# Nanobody variants against cell division protein ZapA

The target was cell division protein ZapA from Pseudobdellovibrionaceae.

Target sequence: MSGLNDKKAYEFQIAGLPYRLKSSHDEQTVNELVQFVDQKMKQAMATTKSGSFQSAAVLAALNIAEELLLLRKRTHRELDILEERAMKLAQDLENSKVSKQGMAFEQSGRSERSPERSGS

Starting nanobody, numbered sequentially along the chain: EVQLVESGGGLVQAGGSLRLFCAASGFTIRNAYVAWLRQAPGKRREWVAYISDGGNTYYADSVRDRFTISRDNAKNTVSLQMNSLKPEDTAIYFCAAKEDTDDEFYDISGDLAHWGQGTQVTVSS

The predicted pose of the binder on its target:
Amino acid sequence: MSGLNDKKAYEFQIAGLPYRLKSSHDEQTVNELVQFVDQKMKQAMATTKSGSFQSAAVLAALNIAEELLLLRKRTHRELDILEERAMKLAQDLENSKVSKQGMAFEQSGRSERSPERSGS
Amino acid sequence: EVQLVESGGGLVQAGGSLRLFCAASGFTIRNAYVAWLRQAPGKRREWVAYISDGGNTYYADSVRDRFTISRDNAKNTVSLQMNSLKPEDTAIYFCAAKEDTDDEFYDISGDLAHWGQGTQVTVSS
């Protein structure tokens, strides 16, 4: 589809001031961006009581960047956990195939993992 | 020739009301962003209210719920109803207009292309 002709003009307020943005995003996405930035600006202005609007804008940008970095760290950690679980599942399936091929050799008490943790 | 002419300013006591008018000639306000700004002595010009070509209105926090901007397309005018006036509302009030631009992002109260000469509003306590 066309790139430049797909942009629409959006009007909105951030921290009580009016802005206009031409964007190829749909209205819902633009509204979400604006609402998020507006909240961060209002929080930053409350924190920088004696600061300028520019100082509040820089603080808001830093807070947004911090949230992004924390999200990246959490996402990497979750992906590592999912990868570990997938590898363990694949190993468990392979062990089950060996056991189902008719040999009960694992019954002889070689429980290298501790599946019998039942206290009951 | 594009012209904006403000009228309706004057002296009013605190708590009073005043209505400003901005008459446009040489262009149609329907196709422009029209704003009211004000400048108090010794201060920078500040944005007060605007009305877009789509009819959206916006107000600075300092005047919200006290001022109302409106447009009369038949008369090609914009007005600003100012209620509950305070001494800090004392300023020269300007009407200004901006046509749509190709800039992808900008402050609407920024570089307005057409300006009136201003009308004085003085609020005494």

All structures and outcomes here were computed rather than measured, so every effect on binding should be read as a prediction.

## The CDR3 loop

The first variant changed I to K at position 108, in the binder's CDR3, and ranked lower than the starting design, which remained the template for further changes. A branched hydrophobic side chain had become a long, positive one. Neither design could be placed reliably on ZapA, so no contact explained the drop.

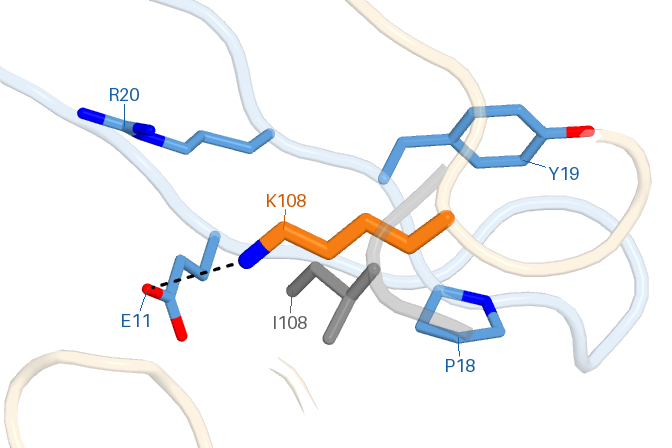
I to K at binder position 108, with the old side chain gray, the new one orange, and target E11, P18, Y19 and R20 blue. Dashes in these pictures mark polar contacts in a single prediction; some don't hold up in repeat predictions, and the text doesn't count them.

D to F at position 102, also in CDR3, was predicted to be damaging. The change traded a negative charge for an aromatic ring, but the binding arrangement stayed uncertain and offered no explanation. The template kept D102.

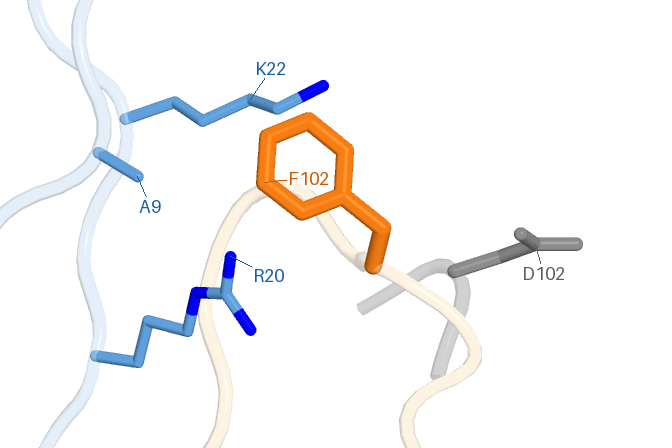
D to F at position 102, with the old binder laid onto the new pose near target A9, R20 and K22.

Changing F to D at position 105 together with Y to D at position 106 gave a lower-ranking variant, which was set aside. Two neighboring CDR3 rings had become small acids. With no dependable pose before or after, the cost could not be traced to a contact or to either change alone.

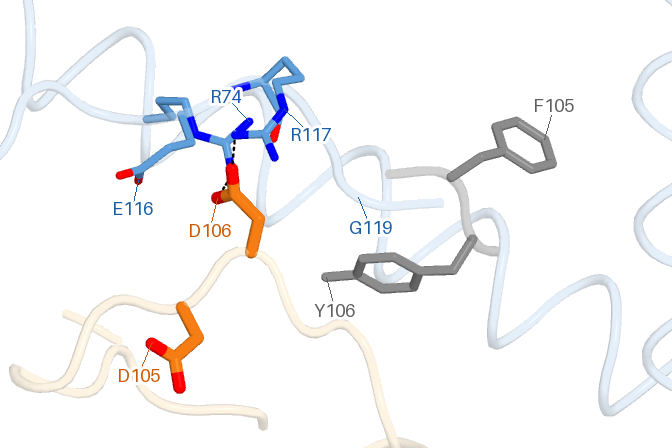
F to D at position 105 and Y to D at position 106, with the old binder overlaid on the new pose near target R74, E116, R117 and G119.

F to W at position 105 ranked lower than the template. Enlarging the aromatic side chain left the nanobody's placement unresolved, and F105 stayed.

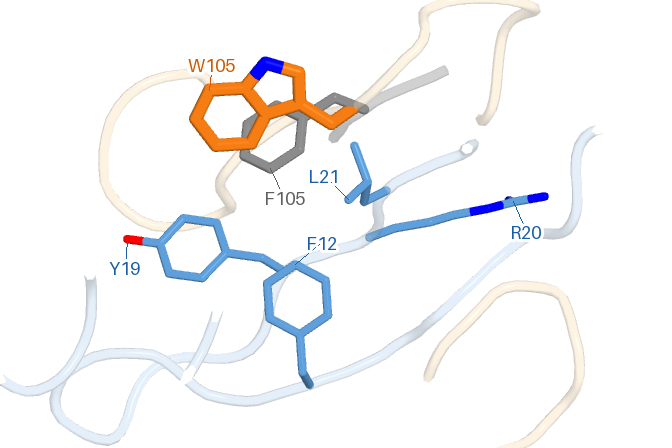
F to W at position 105, with target F12, Y19, R20 and L21.

The next change, I to Q at position 108, was predicted to be damaging and was dropped. Both a charged and a neutral polar residue had now fared worse than isoleucine. This suggested a preference for a hydrophobic side chain, although the poses were too uncertain to show why.

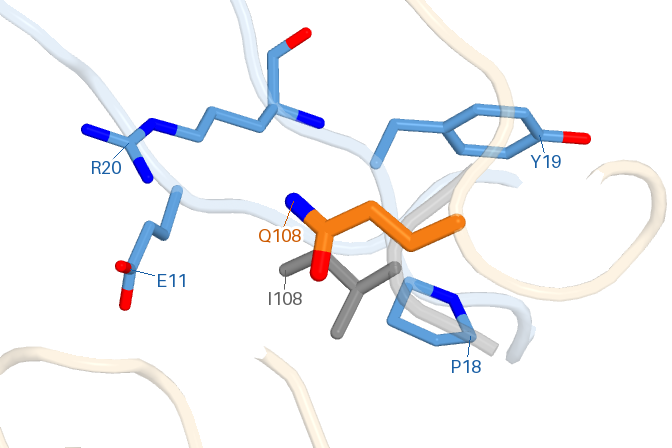
I to Q at position 108, with target E11, P18, Y19 and R20.

## Aromatic positions across the three loops

With Y to L at position 58, in CDR2, the variant ranked far higher and became the template. The tyrosine design had lacked a credible pose, whereas L58 settled against target strand residues E11, F12 and P18. Leucine plausibly suited the nonpolar surface offered by the phenylalanine, the proline and the carbon stem of the glutamate.

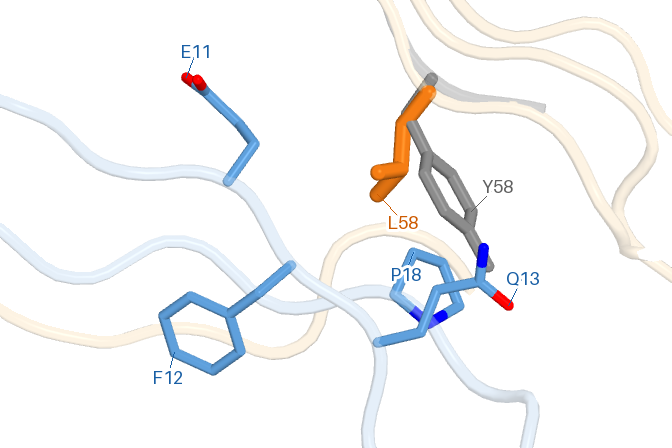
Y to L at position 58, with the old binder superimposed on the new pose beside target E11, F12, Q13 and P18.

Y to L at position 33 in CDR1, combined with F to L at position 105 in CDR3, was predicted to be advantageous, and both were carried forward. Each leucine kept the partners of the ring it replaced: L33 lay against target R20, and L105 against target Y19 and L21. A salt bridge from binder E104 to target K7 was lost. The smaller side chains may have fitted the same surfaces more comfortably, but the gain could not be assigned to either one.

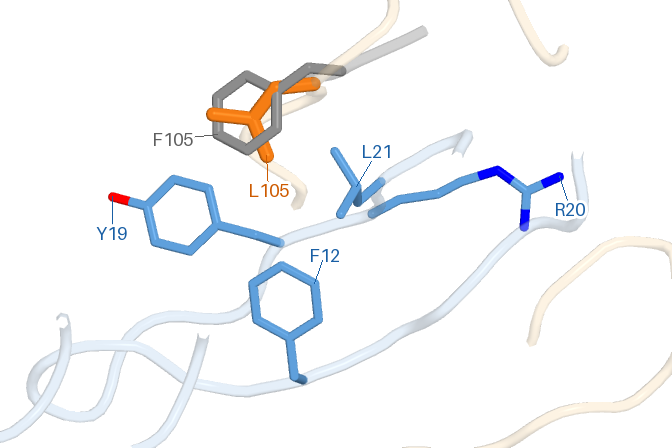
F to L at position 105, with target F12, Y19, R20 and L21.

Y to N at position 106 was predicted to be tolerated, ranking about level with the template, which was retained. The hydrogen bond between this residue's backbone and that of target R20 survived, while both position 106 and binder I108 stopped packing against the arginine. The tyrosine ring therefore appeared dispensable.

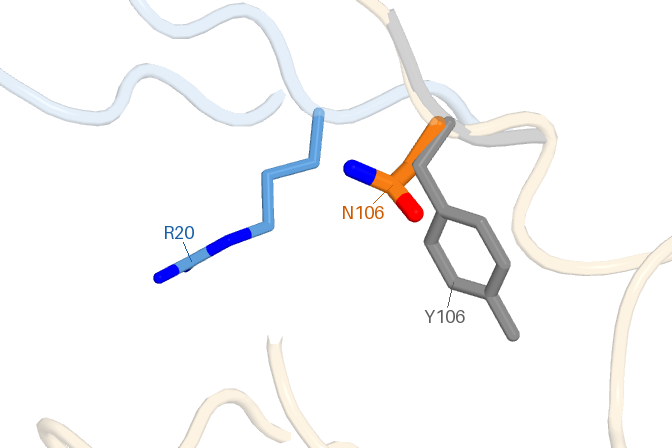
Y to N at position 106, beside target R20.

## Along the target's strands

Changing S to E at position 109 in CDR3 left the ranking essentially unchanged, and the template kept serine. Both residues rested against target P18, suggesting that this contact could accommodate a longer, charged side chain without benefiting from it.

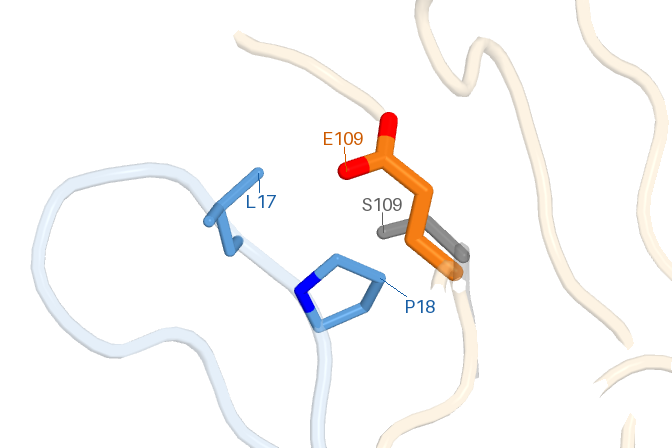
S to E at position 109, with target L17 and P18.

D to Y at position 107 ranked lower and was not kept. The aspartate had contacted target Y19, while the tyrosine spread across target L17, P18 and Y19. At the same time, binder S109 lost its contact with P18. The bulky ring may have disturbed the neighboring part of CDR3, outweighing its own wider reach.

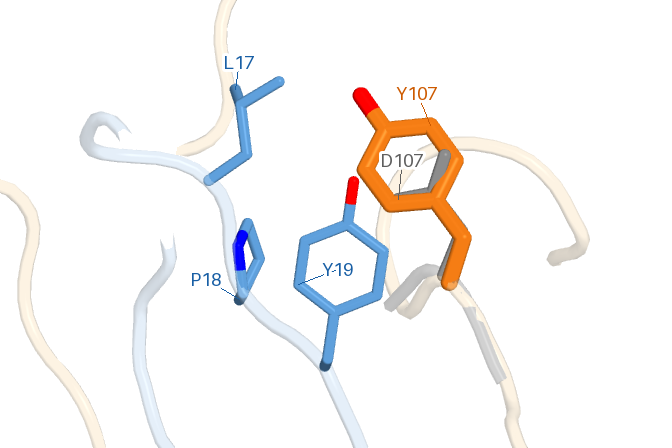
D to Y at position 107, with target L17, P18 and Y19.

A variant pairing L to K at position 33 with S to N at position 109 was predicted to be severely damaging and was discarded. In the template, L33 had met target R20 and S109 had met target P18, but the variant could no longer be placed with confidence. Repulsion between the new lysine and R20 was a plausible cause, especially as position 109 had accepted glutamate. Neither change was tried alone, however.

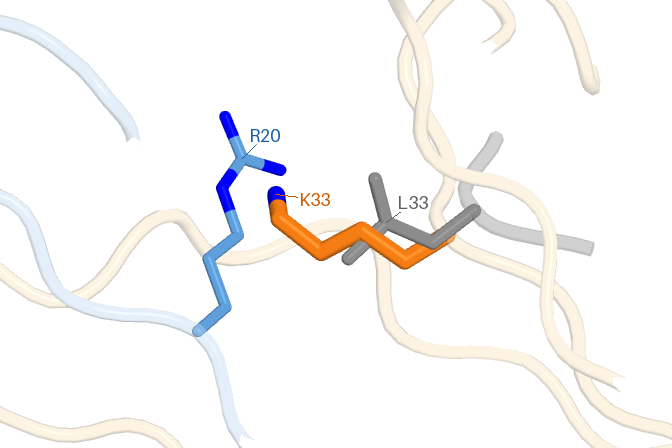
L to K at position 33, with target R20.

Y to D at position 59, in CDR2, was predicted to be neutral, so the template stood. Both residues hydrogen-bonded to target Q13 through their own backbone. A main-chain contact of this kind probably explained why such different side chains were interchangeable.

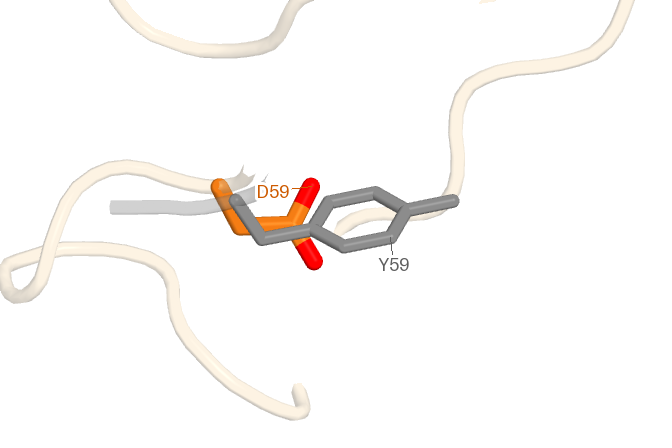
Y to D at position 59, with no target residue near enough to be drawn.

Together, L to V at position 58 and D to K at position 103 ranked far lower, and neither was adopted. L58 had lain against target E11, F12 and P18, and D103 in CDR3 had only grazed target K22. The variant had no reliable placement. Valine may have been too short to fill the leucine's site, or the new lysine may have been repelled by K22, and the pair did not separate these possibilities.

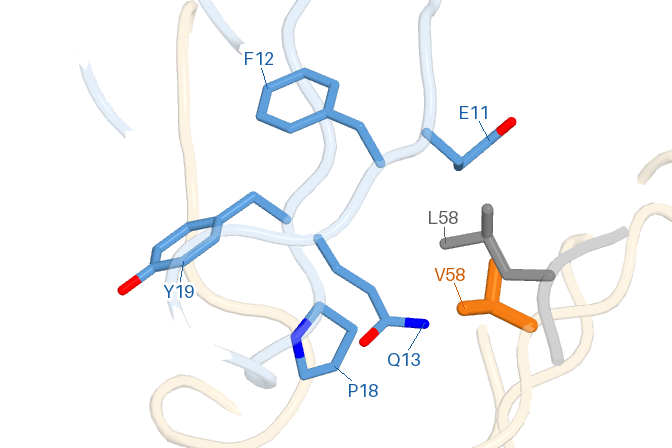
L to V at position 58, with target E11, F12, Q13, P18 and Y19.

## Around the target's charged side chains

Y to T at position 106 ranked higher and gave the new template. Threonine gave up the ring's contact with target R20 but preserved the hydrogen bond between the two backbones. Asparagine had done the same without a gain, so smaller size alone was an unlikely reason. Threonine is branched at its beta carbon and favors extended conformations, which may have helped CDR3 pair with the target strand. Binder I108 also stayed against R20 this time.

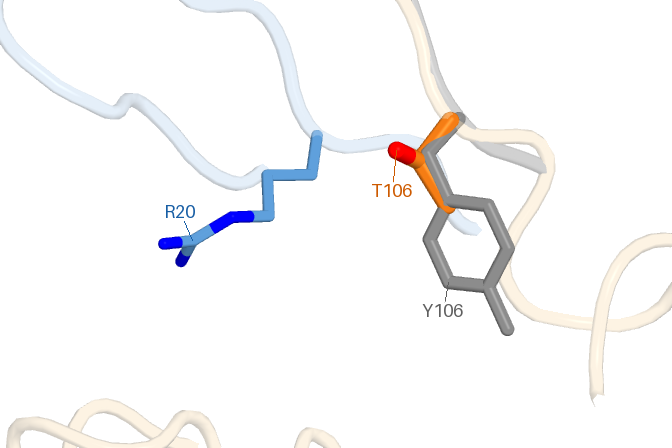
Y to T at position 106, beside target R20.

D to E at position 100, in CDR3, was predicted to be tolerated, with no clear gain, and D100 remained. Either acid formed salt bridges with target R20 and K22. These long, flexible partners could presumably adjust to the extra methylene group.

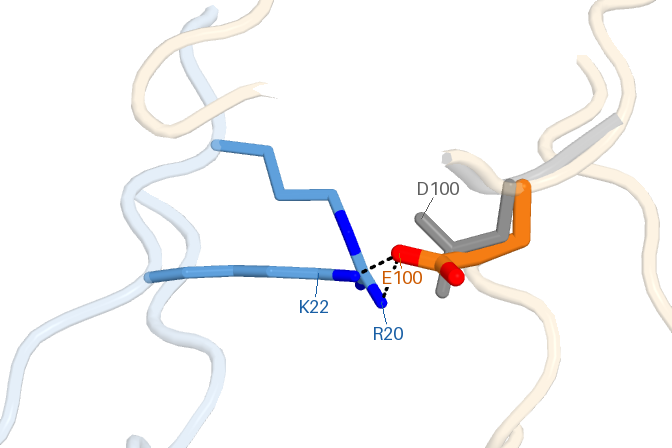
D to E at position 100, with target R20 and K22.

After a change of E to A at position 104, the ranking was about the same, and the template was kept. Alanine maintained the main-chain hydrogen bond to the backbone of target K22, implying that the glutamate side chain had added little.

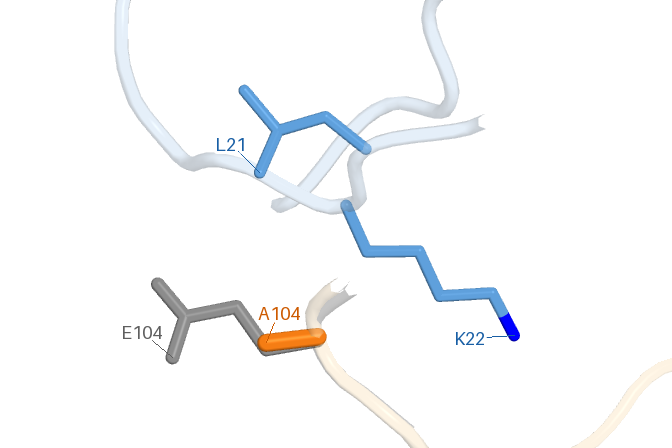
E to A at position 104, with target L21 and K22.

E to D at position 104 ranked level with the template and was not carried forward. Aspartate held the same backbone bond to target K22 and added a salt bridge to target K7. Exposed ion pairs often yield little because water competes for both charges, which may explain why glutamate, alanine and aspartate fared alike.

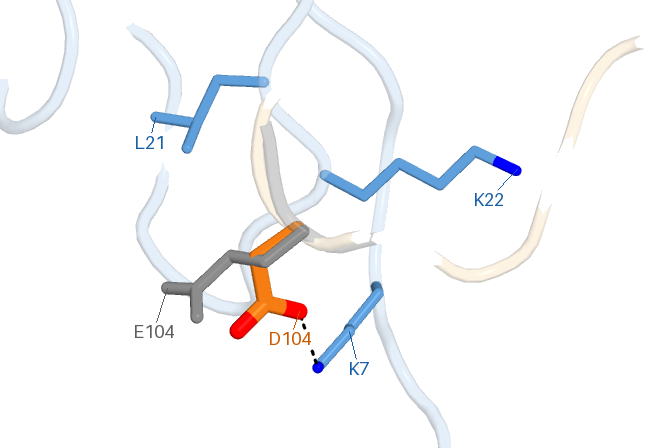
E to D at position 104, with target K7, L21 and K22.

In CDR2, S to N at position 52 with L to F at position 58 was predicted to be tolerated but did not displace the template. S52 had only brushed target E11 and R20, whereas N52 lay against E11 and hydrogen-bonded to it. F58 kept the contact with target E11 but lost F12 and P18. Binder N56 also lost its hydrogen bond to E11, and binder I108 its contact with R20. Gains and losses may have canceled. Since phenylalanine was accepted in this pairing, an aromatic ring alone did not readily explain the poor showing of tyrosine at position 58.

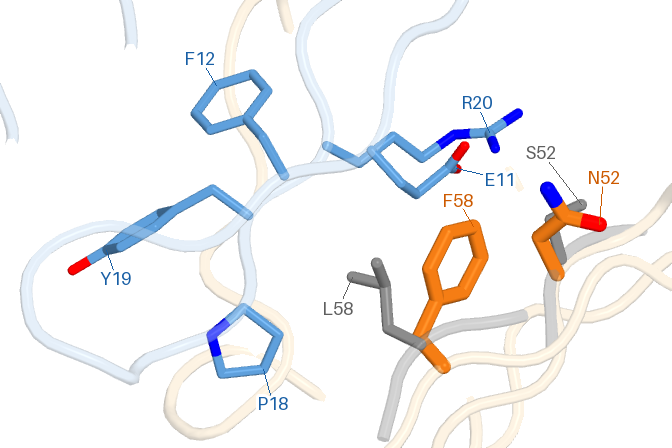
S to N at position 52 and L to F at position 58, with target E11, F12, P18, Y19 and R20.

## The whole interface

The best design overall carried Y to L at positions 33 and 58, F to L at position 105 and Y to T at position 106. It ranked far higher than the start, and its interface was predicted with moderate confidence.

Final sequence: EVQLVESGGGLVQAGGSLRLFCAASGFTIRNALVAWLRQAPGKRREWVAYISDGGNTLYADSVRDRFTISRDNAKNTVSLQMNSLKPEDTAIYFCAAKEDTDDELTDISGDLAHWGQGTQVTVSS

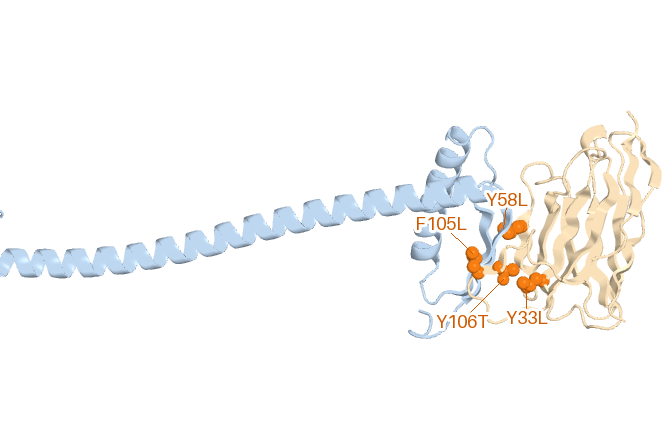
The final complex, with ZapA pale blue, the nanobody pale orange, and the side chains that differ from the start as orange spheres.

The predictions favored a binder that laid CDR3 along the target strand from P18 to K22. Binder E104, T106 and I108 paired backbone to backbone with target K22, R20 and P18, respectively, and the backbone of T101 also bonded to K22. Strand-favoring threonine did best at position 106, while the side chain seemed to matter little at position 104, or at position 59 in CDR2.

For packing, the models favored medium-sized hydrophobic side chains. The clearest case was leucine at position 58, against target E11, F12 and P18. Leucines at positions 33 and 105 were favored as a pair, covering target R20 and target Y19 and L21, respectively, and I108 spanned target P18 to R20. Framework W47, which was never varied, lay against target Q13 and P18 and bonded to the backbone of G16.

The favored designs also met the target's basic residues with acids: either D or E at position 100 bridged to R20 and K22, and the unvaried D53 bridged to R20. Binder Y50 and N56 supplied hydrogen bonds to target E11.

The predictions argued against tyrosine at position 107. Paired changes gave reason to avoid lysine near target R20 or K22 and valine at position 58, without isolating any of them. Variants with uncertain poses also disfavored polar residues at position 108, phenylalanine at 102, tryptophan at 105, and aspartates at 105 and 106 together.